# Side-chain requirements of a nanobody interface with a GNAT acetyltransferase

The target is a GNAT family acetyltransferase from Actinopolyspora: MSVEIRKAERGEEQRLTWIQRQAWSPETSPAPPRPSGESIFDGHVEAGNVLVADASGLAVGFSKLVPLTTSSPRLAGTGDHVQQLHGLSVLPDHRGRGIARMMLAAVRAESLRRGATRVTLRVLGTNQRAMRLYRAAGYEVEGRLRGEFRIGDRFVDEVLMALELSS

The starting binder is a nanobody of 117 residues: QVQLVESGGGLVQSGDSLRLSCTASGRTSDIILMGWYRQAPGKRRELVADIYNSGNPNYADSVKGRFTISRDNTKDTVYLQMNSLKPEDTAVYYCNAITVSSPGNYWGKGTQVTVSS

This is the structural model for those sequences.
């Protein structure tokens, strides 16, 4: 069964939130799971900023790719070259099929289309699987915020990674 | 890995139509996005249209309503139907493919489109 890439459509909000909840763990996110019924399309993210991995007509993974100037409008003119990757979720039952790598290739393609030279992301230091995935896709560590979050009785780092793009 | 071969370019008059084709060969199952860029003399290469393996298309504003991108999954071929051509569309048109595996970004050699007034 092949997996295809598309942009999200209006009306998919519940499915995408459900995917995010299924993929959530304390190793991957410092925040509690997104409440069911809450849309991942908030006031700054629209369907066109969401890439979807589709298996047989159903979303099985997604990623939010948001221009820096959308989340920080005062950076128009100086931040126009930057895209931010706000999470990458794949249903647990669909992991191990290369979907995350396919999604990261789509992120790269979409960022190039937008004229970006840089894609940035943040990942928990406890999320070694994601860091290996991002490194394999060409992302490099640019910084580490030590002890940025307290999760349970441990302090967890936030790792800053970026992909430099060439056309 | 992946080779891209364009065809269909030529010299036409303003208002005419052309259809470009780009066929991929090699490790084509790895392709998630195919499309067309163009470059006029002295200008930067710019996106014209592309299409995800889902059939989900995207167009530059300058060509919306005039150009249509499509793909035939059985032939690993992407098409660009260019209607209502203008002299401003004169450029070398390059096929592009984005793959999951490295190097991840492939280009054809290009095909010339010239639109006379």
């Amino acid at each position: 069964m092949s997996v295809e890439i598309r942009k999200a459509e209006r009306g998919e909000e519940q499915r995408l939130t459900w995917i995010q909840r299924q993929a959530w763990s304390p190793e991957t996110s410092p925040a509690p799971p997104r409440p069911s019924g809450e849309s991942i399309f908030d006031g700054h993210v629209e369907a066109g900023n969401v890439l979807v991995a589709d298996a047989s007509g159903l979303a099985v993974g997604f990623s939010k790719l948001v221009p820096l100037t959308t989340s920080s409008p005062r950076l128009a003119g100086t931040g126009d070259h930057v895209q931010q990757l706000h999470g990458l979720s794949v249903l647990p039952d669909h992991r191990g099929r290369g979907i995350a790598r396919m999604m990261l290739a789509a992120v790269r393609a979409e960022s190039l289309r937008r004229g970006a030279t840089r894609v940035t992301l943040r990942v928990l230091g406890t999320n070694q699987r994601a860091m290996r995935l991002y490194r394999a896709a060409g992302y490099e560590v640019e910084g580490r915020l030590r002890g940025e979050f307290r999760i349970g009785d441990r302090f967890v780092d936030e790792v800053l990674m970026a992909l430099e793009l060439s056309s | 890995q992946v080779q891209l071969v364009e065809s269909g370019g030529g010299l036409v008059q303003s208002g005419d139509s052309l259809r470009l084709s780009c066929t991929a060969s090699g490790r084509t199952s790895d392709i998630i996005l195919m499309g067309w860029y163009r470059q006029a003399p002295g200008k930067r290469r710019e996106l014209v249209a592309d299409i995800y393996n889902s059939g989900n298309p995207n167009y530059a504003d300058s060509v919306k309503g005039r150009f249509t991108i499509s793909r035939d999954n059985t032939k690993d071929t992407v098409y660009l139907q260019m209607n209502s051509l203008k002299p401003e569309d004169t450029a070398v048109y390059y096929c592009n493919a984005i793959t999951v595996s490295s190097p991840g970004n492939y280009w054809g050699k290009g095909t010339q489109v010239t639109v006379s007034s």

The site joins a target strand, Glu4 to Lys7, with a helix running from Arg101 to Arg113. It offers exposed backbone and a nonpolar patch (Ile5, Leu51, Met102, Ala105, Ala106 and Ala109) bordered by charged side chains. The binder's CDR2 spans strand and helix, while CDR1 and CDR3 meet the helix. Numbering is sequential along each chain and follows no antibody scheme.

All structures and outcomes here are computed predictions of binding, not measurements. Each mutant is made from and compared with the reference, the best design so far.

1. Leu33→Arg/Asp50→Phe changes a CDR1 leucine that grazes target Ala109 and Arg113, and a CDR2 aspartate salt-bridged to that arginine. The mutant ranks far lower, and the starting design remains the reference. No reliable pose emerges. Removing the acid while adding a positive charge near Arg113 is plausibly unfavorable, although the two effects cannot be separated.

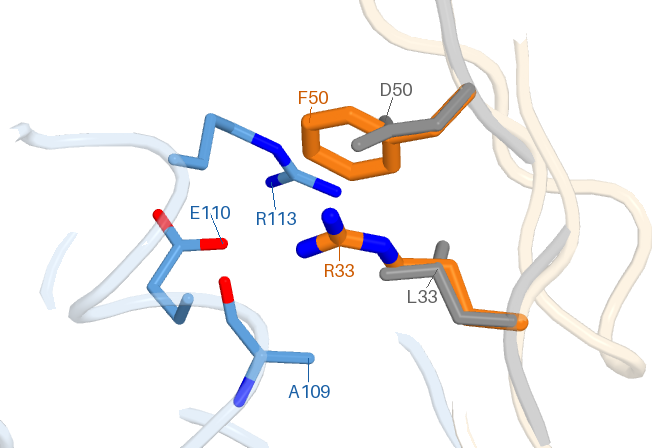
Leu33→Arg/Asp50→Phe is overlaid on the earlier pose, with old side chains gray, new ones orange, and target Ala109, Glu110 and Arg113 blue. In every panel, a dashed line is a polar contact in that particular model; a bond that most other predictions lack is treated as absent in the text.

2. In Asn56→Gln/Asn105→Pro, the CDR2 asparagine rests on target Arg6 and hydrogen-bonds to the Lys7 backbone, while the CDR3 asparagine only brushes target Leu112 and Ser167. This pair ranks higher and becomes the reference. Gln56 keeps both contacts and adds packing against Lys7. Pro105 makes no lasting contact, but the backbone of binder Pro103 now bonds to target Arg108. Longer reach, a stiffer loop or both may contribute.

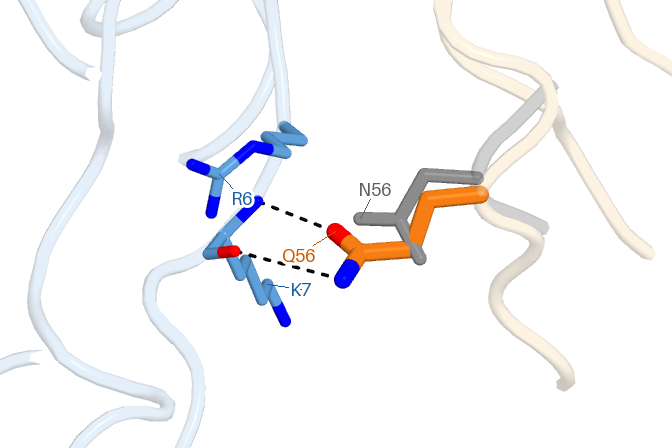
Asn56→Gln is shown beside target Arg6 and Lys7.

3. Leu33→Phe enlarges the CDR1 residue that lightly touches target Ala109 and Arg113. It ranks far below the reference. The ring does lie against Ala109, so the contacts leave the drop unexplained; the space may be too tight for an aromatic group.

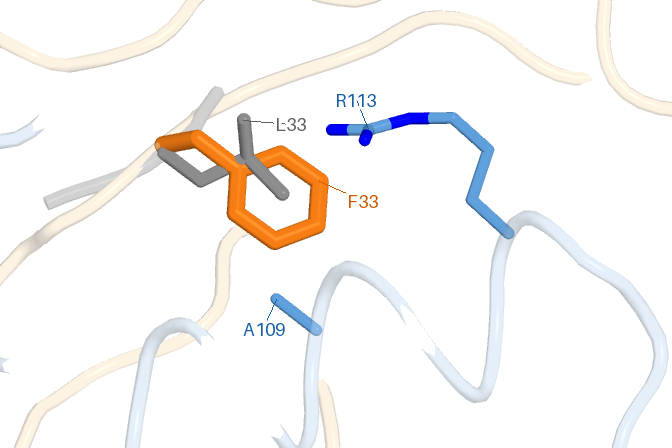
Leu33→Phe appears with target Ala109 and Arg113.

4. Asp50→Glu lengthens by one methylene the CDR2 acid paired with target Arg113. The result ranks much lower and cannot be placed on the target with confidence. Since the charge is unchanged, the salt bridge probably depends on the shorter reach of aspartate.

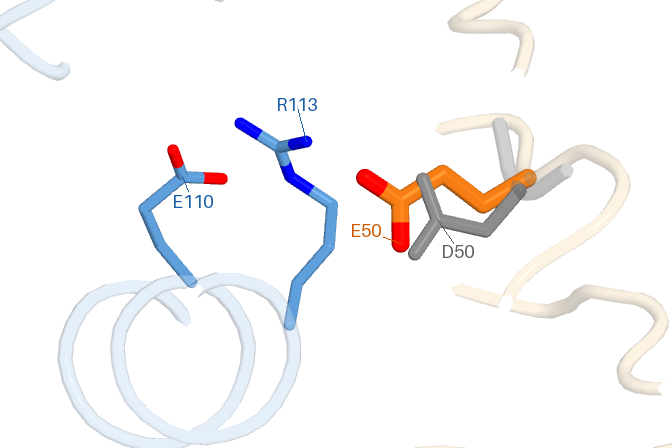
Asp50→Glu is drawn near target Glu110 and Arg113.

5. Tyr52→Trp replaces a CDR2 ring that contacts target Ile5 and hydrogen-bonds to Glu110 and Arg113. The mutant ranks far higher and is carried forward. The indole gives up those bonds but lies against target Ile5, Arg6, Leu51, Ala106, Ala109 and Arg113, and binder Val100 gains target Ala105. Burying a broad surface between strand and helix appears to outweigh the lost polar contacts.

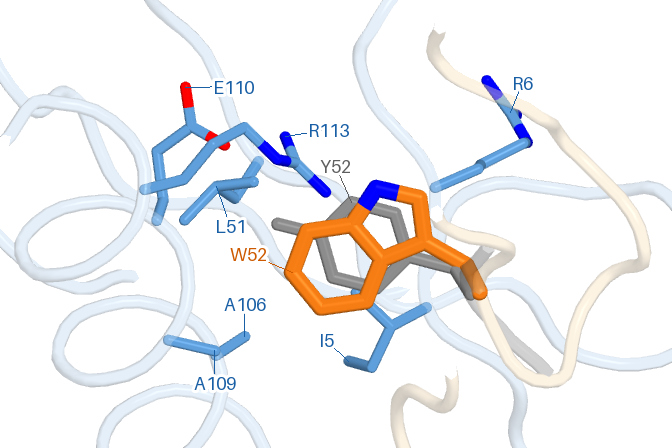
Tyr52→Trp is shown among target Ile5, Arg6, Leu51, Ala106, Ala109, Glu110 and Arg113.

6. Thr99→Ser removes a methyl group from a CDR3 residue whose backbone hydrogen-bonds to target Arg108. The ranking is essentially unchanged, and the reference keeps threonine. Serine makes the same backbone bond, suggesting that the methyl contributes little.

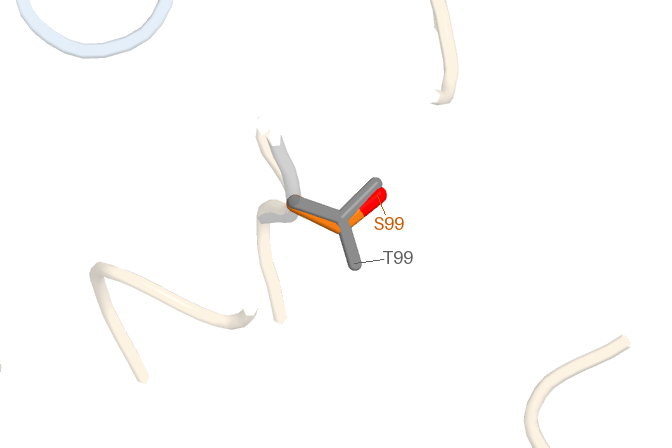
Thr99→Ser is shown with no target residue near enough to draw.

7. Trp52→Met puts a flexible chain in place of the indole that spans the target's strand and helix. This mutant ranks far lower. Methionine retains target Ile5, Arg6 and Arg113 but loses Leu51, Ala106 and Ala109. Binder Ile32, Leu47 and Val100 also lose packing, although Asp50 gains some. Hydrophobicity alone seems insufficient without the broad, rigid ring.

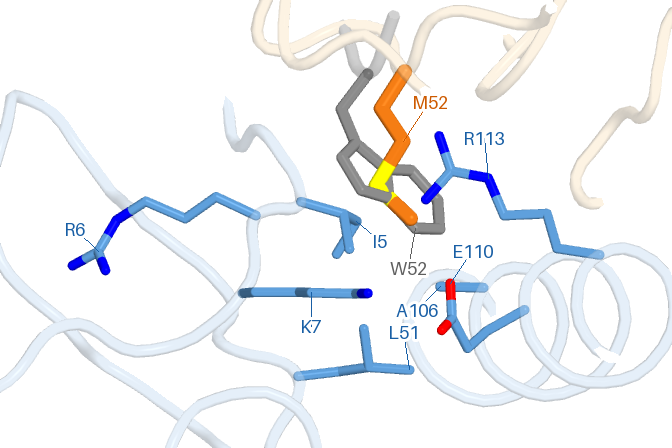
Trp52→Met appears with target residues including Ile5, Arg6, Leu51, Ala106 and Arg113.

8. Gln56→Asn/Asn58→Ser shortens two CDR2 side chains, the first lying along target Arg6 and Lys7, the second against Arg113. The pair ranks lower and is set aside. Asn56 keeps the bond to the Lys7 backbone but no longer packs there, Ser58 trades packing for a hydrogen bond to Arg113, and binder Trp52 gains target Glu110. Reduced packing at either substituted position could explain the decline.

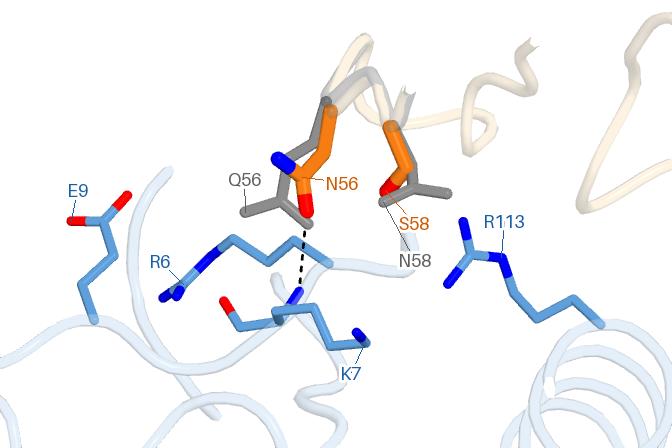
Gln56→Asn/Asn58→Ser is drawn with target Arg6, Lys7, Glu9 and Arg113.

9. Asn58→Gln/Gly104→Arg extends the CDR2 amide beside target Arg113 and replaces a CDR3 glycine that scarcely reaches target Ser166. Ranking higher, this mutant becomes the reference. Gln58 stays against Arg113 and adds a hydrogen bond to target Lys7, while Arg104 rests on Ser166. Binder Leu33, Asp50 and Trp52 gain packing along the helix, though Ile32 loses target Ile5. Added reach at either position may be responsible.

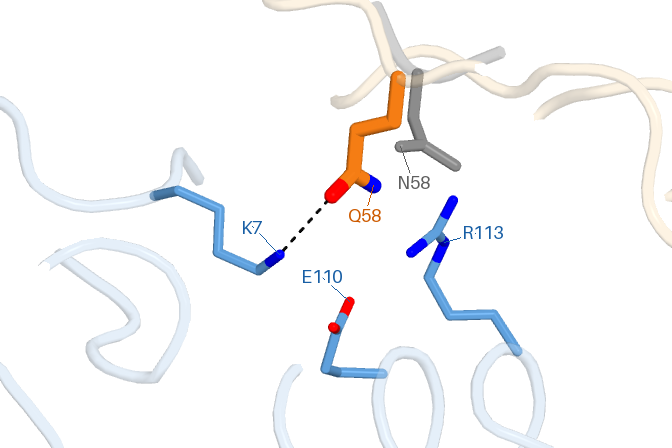
Asn58→Gln is shown with target Lys7, Glu110 and Arg113.

10. Trp52→Phe/Arg104→Asp shrinks the ring between strand and helix and reverses the charge beside target Ser166. The combination ranks much lower. Phe52 contacts target Ile5, Arg6, Lys7 and Leu51 but loses Ala106, Ala109 and Glu110. Asp104 only skims Ser166, and binder Pro105 loses target Ser167. The reduced helix contact echoes the methionine mutant, but the charge reversal may share the cost.

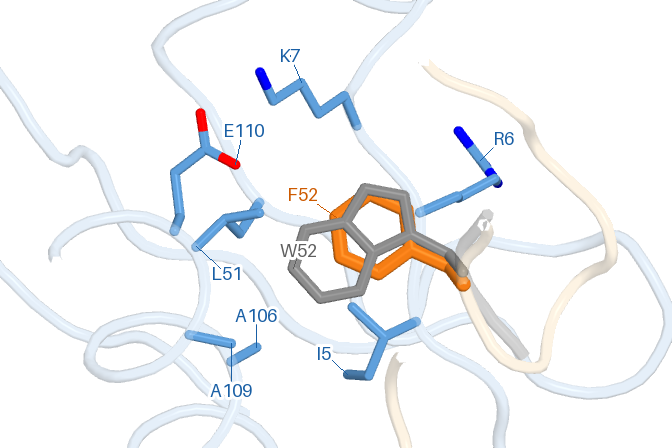
Trp52→Phe appears among target Ile5, Arg6, Lys7, Leu51, Ala106, Ala109 and Glu110.

11. Ser54→Lys/Thr99→Lys alters a CDR2 serine bonded to the backbone of target Ile5 and the CDR3 threonine whose backbone bonds to target Arg108. It ranks far below the reference. Both bonds disappear, as does the one from binder Ser102 to Arg108. Lys54 lies against target Glu4, and Lys99 hardly meets target Ala105. One or both long cations probably disturb the close approach these bonds require.

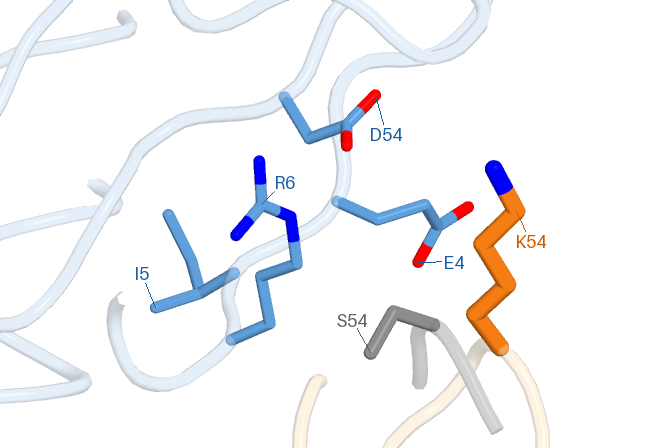
Ser54→Lys is drawn beside target Glu4, Ile5, Arg6 and Asp54.

12. Gln58→Arg places a charge where the CDR2 amide bonds to target Lys7 and leans on Arg113. The mutant ranks lower. Arg58 forms a salt bridge with target Glu110 but sits close to the positive Lys7 and Arg113, and binder Leu33 and Asp50 lose packing. Repulsion likely outweighs the new ion pair.

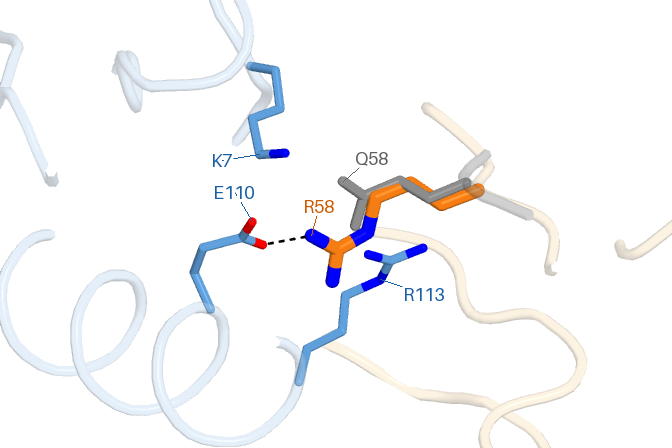
Gln58→Arg is shown near target Lys7, Glu110 and Arg113.

13. Leu33→Pro/Asn53→Asp changes the CDR1 leucine now resting on target Ala109 and a CDR2 asparagine that contacts target Glu4 and bonds to the Ile5 backbone. The pair ranks far lower. The binder adopts another pose, with Pro33 on target Ala105 and Asp53 salt-bridged to target Arg108. Either proline's backbone constraint or the loss of the amide donor could undo the original arrangement.

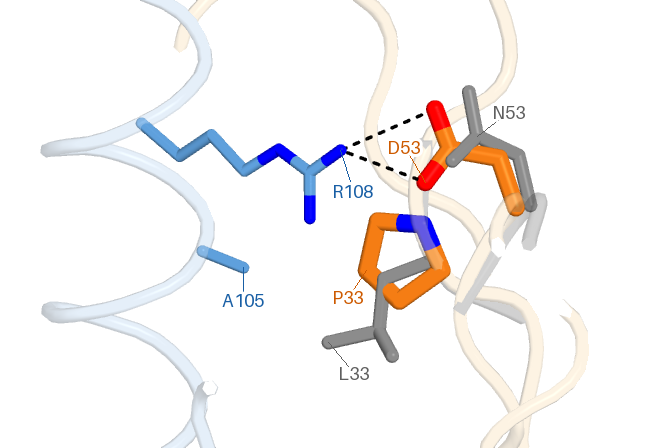
Leu33→Pro/Asn53→Asp is shown with target Ala105 and Arg108, the old binder overlaid on the new pose.

14. Asn53→Glu alone replaces the amide that meets target Glu4 and the Ile5 backbone. It ranks much lower, with no dependable pose. A carboxylate cannot donate a hydrogen bond and may be repelled by Glu4, so an acid seems poorly suited to this stretch of strand.

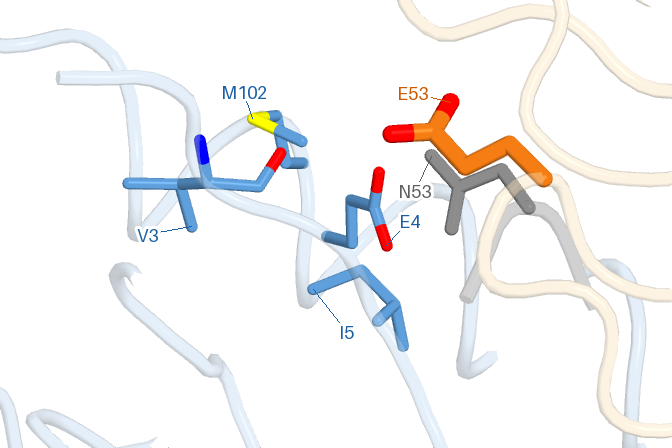
Asn53→Glu appears with target Val3, Glu4, Ile5 and Met102.

15. Leu33→Phe/Pro105→Leu enlarges the CDR1 residue on target Ala109 and replaces the CDR3 proline, which in this reference contacts target Leu112 and Ser167. The mutant ranks far lower. Both new residues keep those partners, and only the contact of binder Val100 with target Ala105 is lost. Phe33 was costly alone in mutant 3 and may account for the drop, leaving the effect of Leu105 unknown.

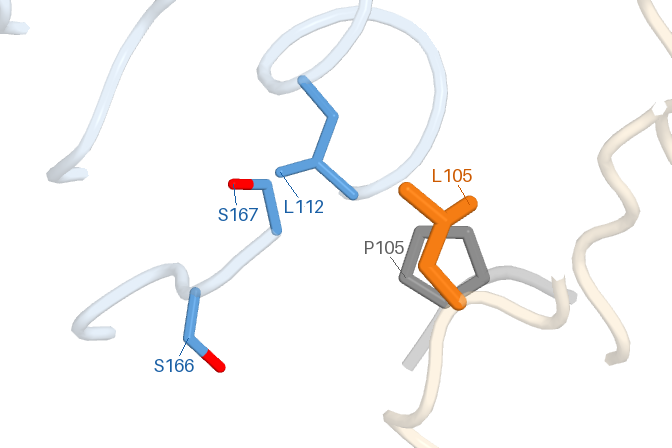
Pro105→Leu is drawn with target Leu112, Ser166 and Ser167.

16. Asn53→Val/Arg104→Thr introduces β-branched residues at the CDR2 position bonded to target Ile5 and the CDR3 position resting on target Ser166. The result ranks far below the reference. Val53 still touches target Glu4 but loses the hydrogen bond, and Thr104 makes only marginal contact with Ser166. A need for the amide would fit every substitution at position 53, although losing Arg104 may also matter.

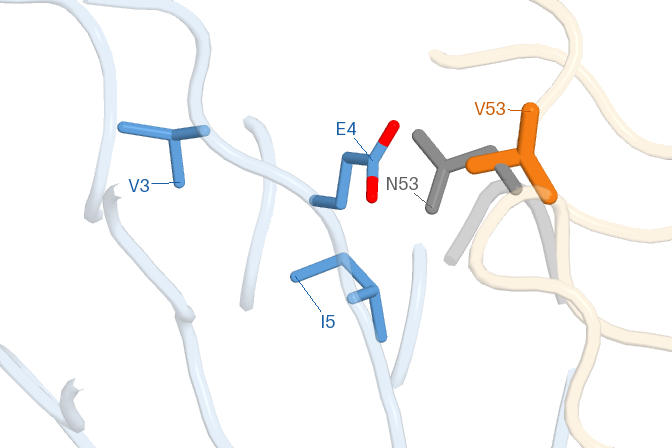
Asn53→Val is shown beside target Val3, Glu4 and Ile5.

17. Gln56→Asn/Pro105→Asp shortens the CDR2 amide along target Arg6 and Lys7 and puts an acid where proline meets target Leu112 and Ser167. This pair ranks much lower. Asn56 again keeps its bond to the Lys7 backbone without packing there, while Asp105 loses Ser167 and only grazes Leu112. The drop is larger than in mutant 8, suggesting a cost for aspartate beside this leucine, though neither substitution is isolated.

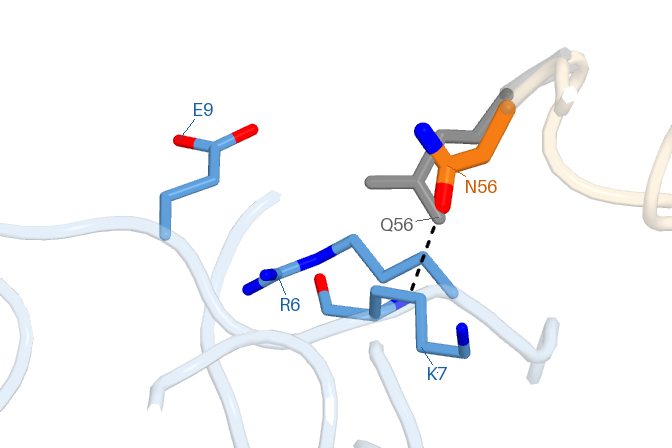
Gln56→Asn appears with target Arg6, Lys7 and Glu9.

The best design is mutant 9, which carries Tyr52→Trp/Asn56→Gln/Asn58→Gln/Gly104→Arg/Asn105→Pro. It ranks far higher than the starting nanobody, and its interface is predicted with confidence.

Its sequence is: QVQLVESGGGLVQSGDSLRLSCTASGRTSDIILMGWYRQAPGKRRELVADIWNSGQPQYADSVKGRFTISRDNTKDTVYLQMNSLKPEDTAVYYCNAITVSSPRPYWGKGTQVTVSS

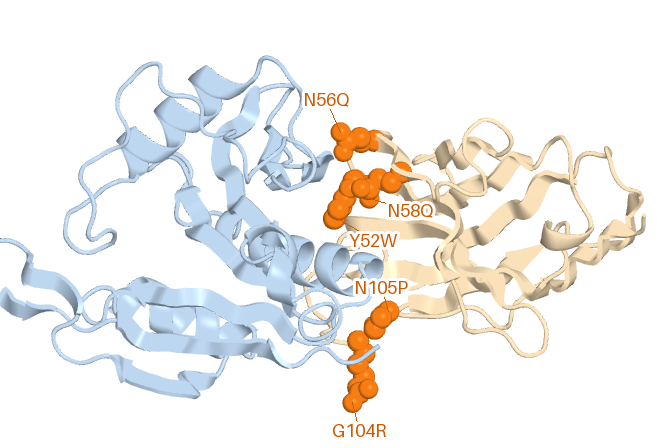
The final complex is shown with the target pale blue, the binder pale orange, and side chains that differ from the start as orange spheres.

The predictions favor an interface carried chiefly by CDR2. Tryptophan at binder position 52, spanning the target's strand and helix, is the one improvement traced to a single substitution. Short, neutral, polar residues at 53 and 54 bond to the backbone of target Ile5, and aspartate at 50 pairs with target Arg113. Glutamines at 56 and 58 reach target Lys7 without adding charge, although each arrived with another substitution.

Along the helix, the favored design sets the aliphatic binder residues Ile32, Leu33, Ile98 and Val100 against an alanine-rich face. Its CDR3 backbone bonds to target Arg108, with threonine or serine serving about equally at 99. Binder Arg104 and Pro105 contact the target's C-terminus, but their separate contributions are unresolved.

The predictions disfavor phenylalanine at 33, a longer acid at 50, a smaller side chain at 52, glutamate at 53 and arginine at 58. Paired substitutions also argue, less directly, against other replacements of Asn53, lysines at 54 and 99, and acids at 104 or 105.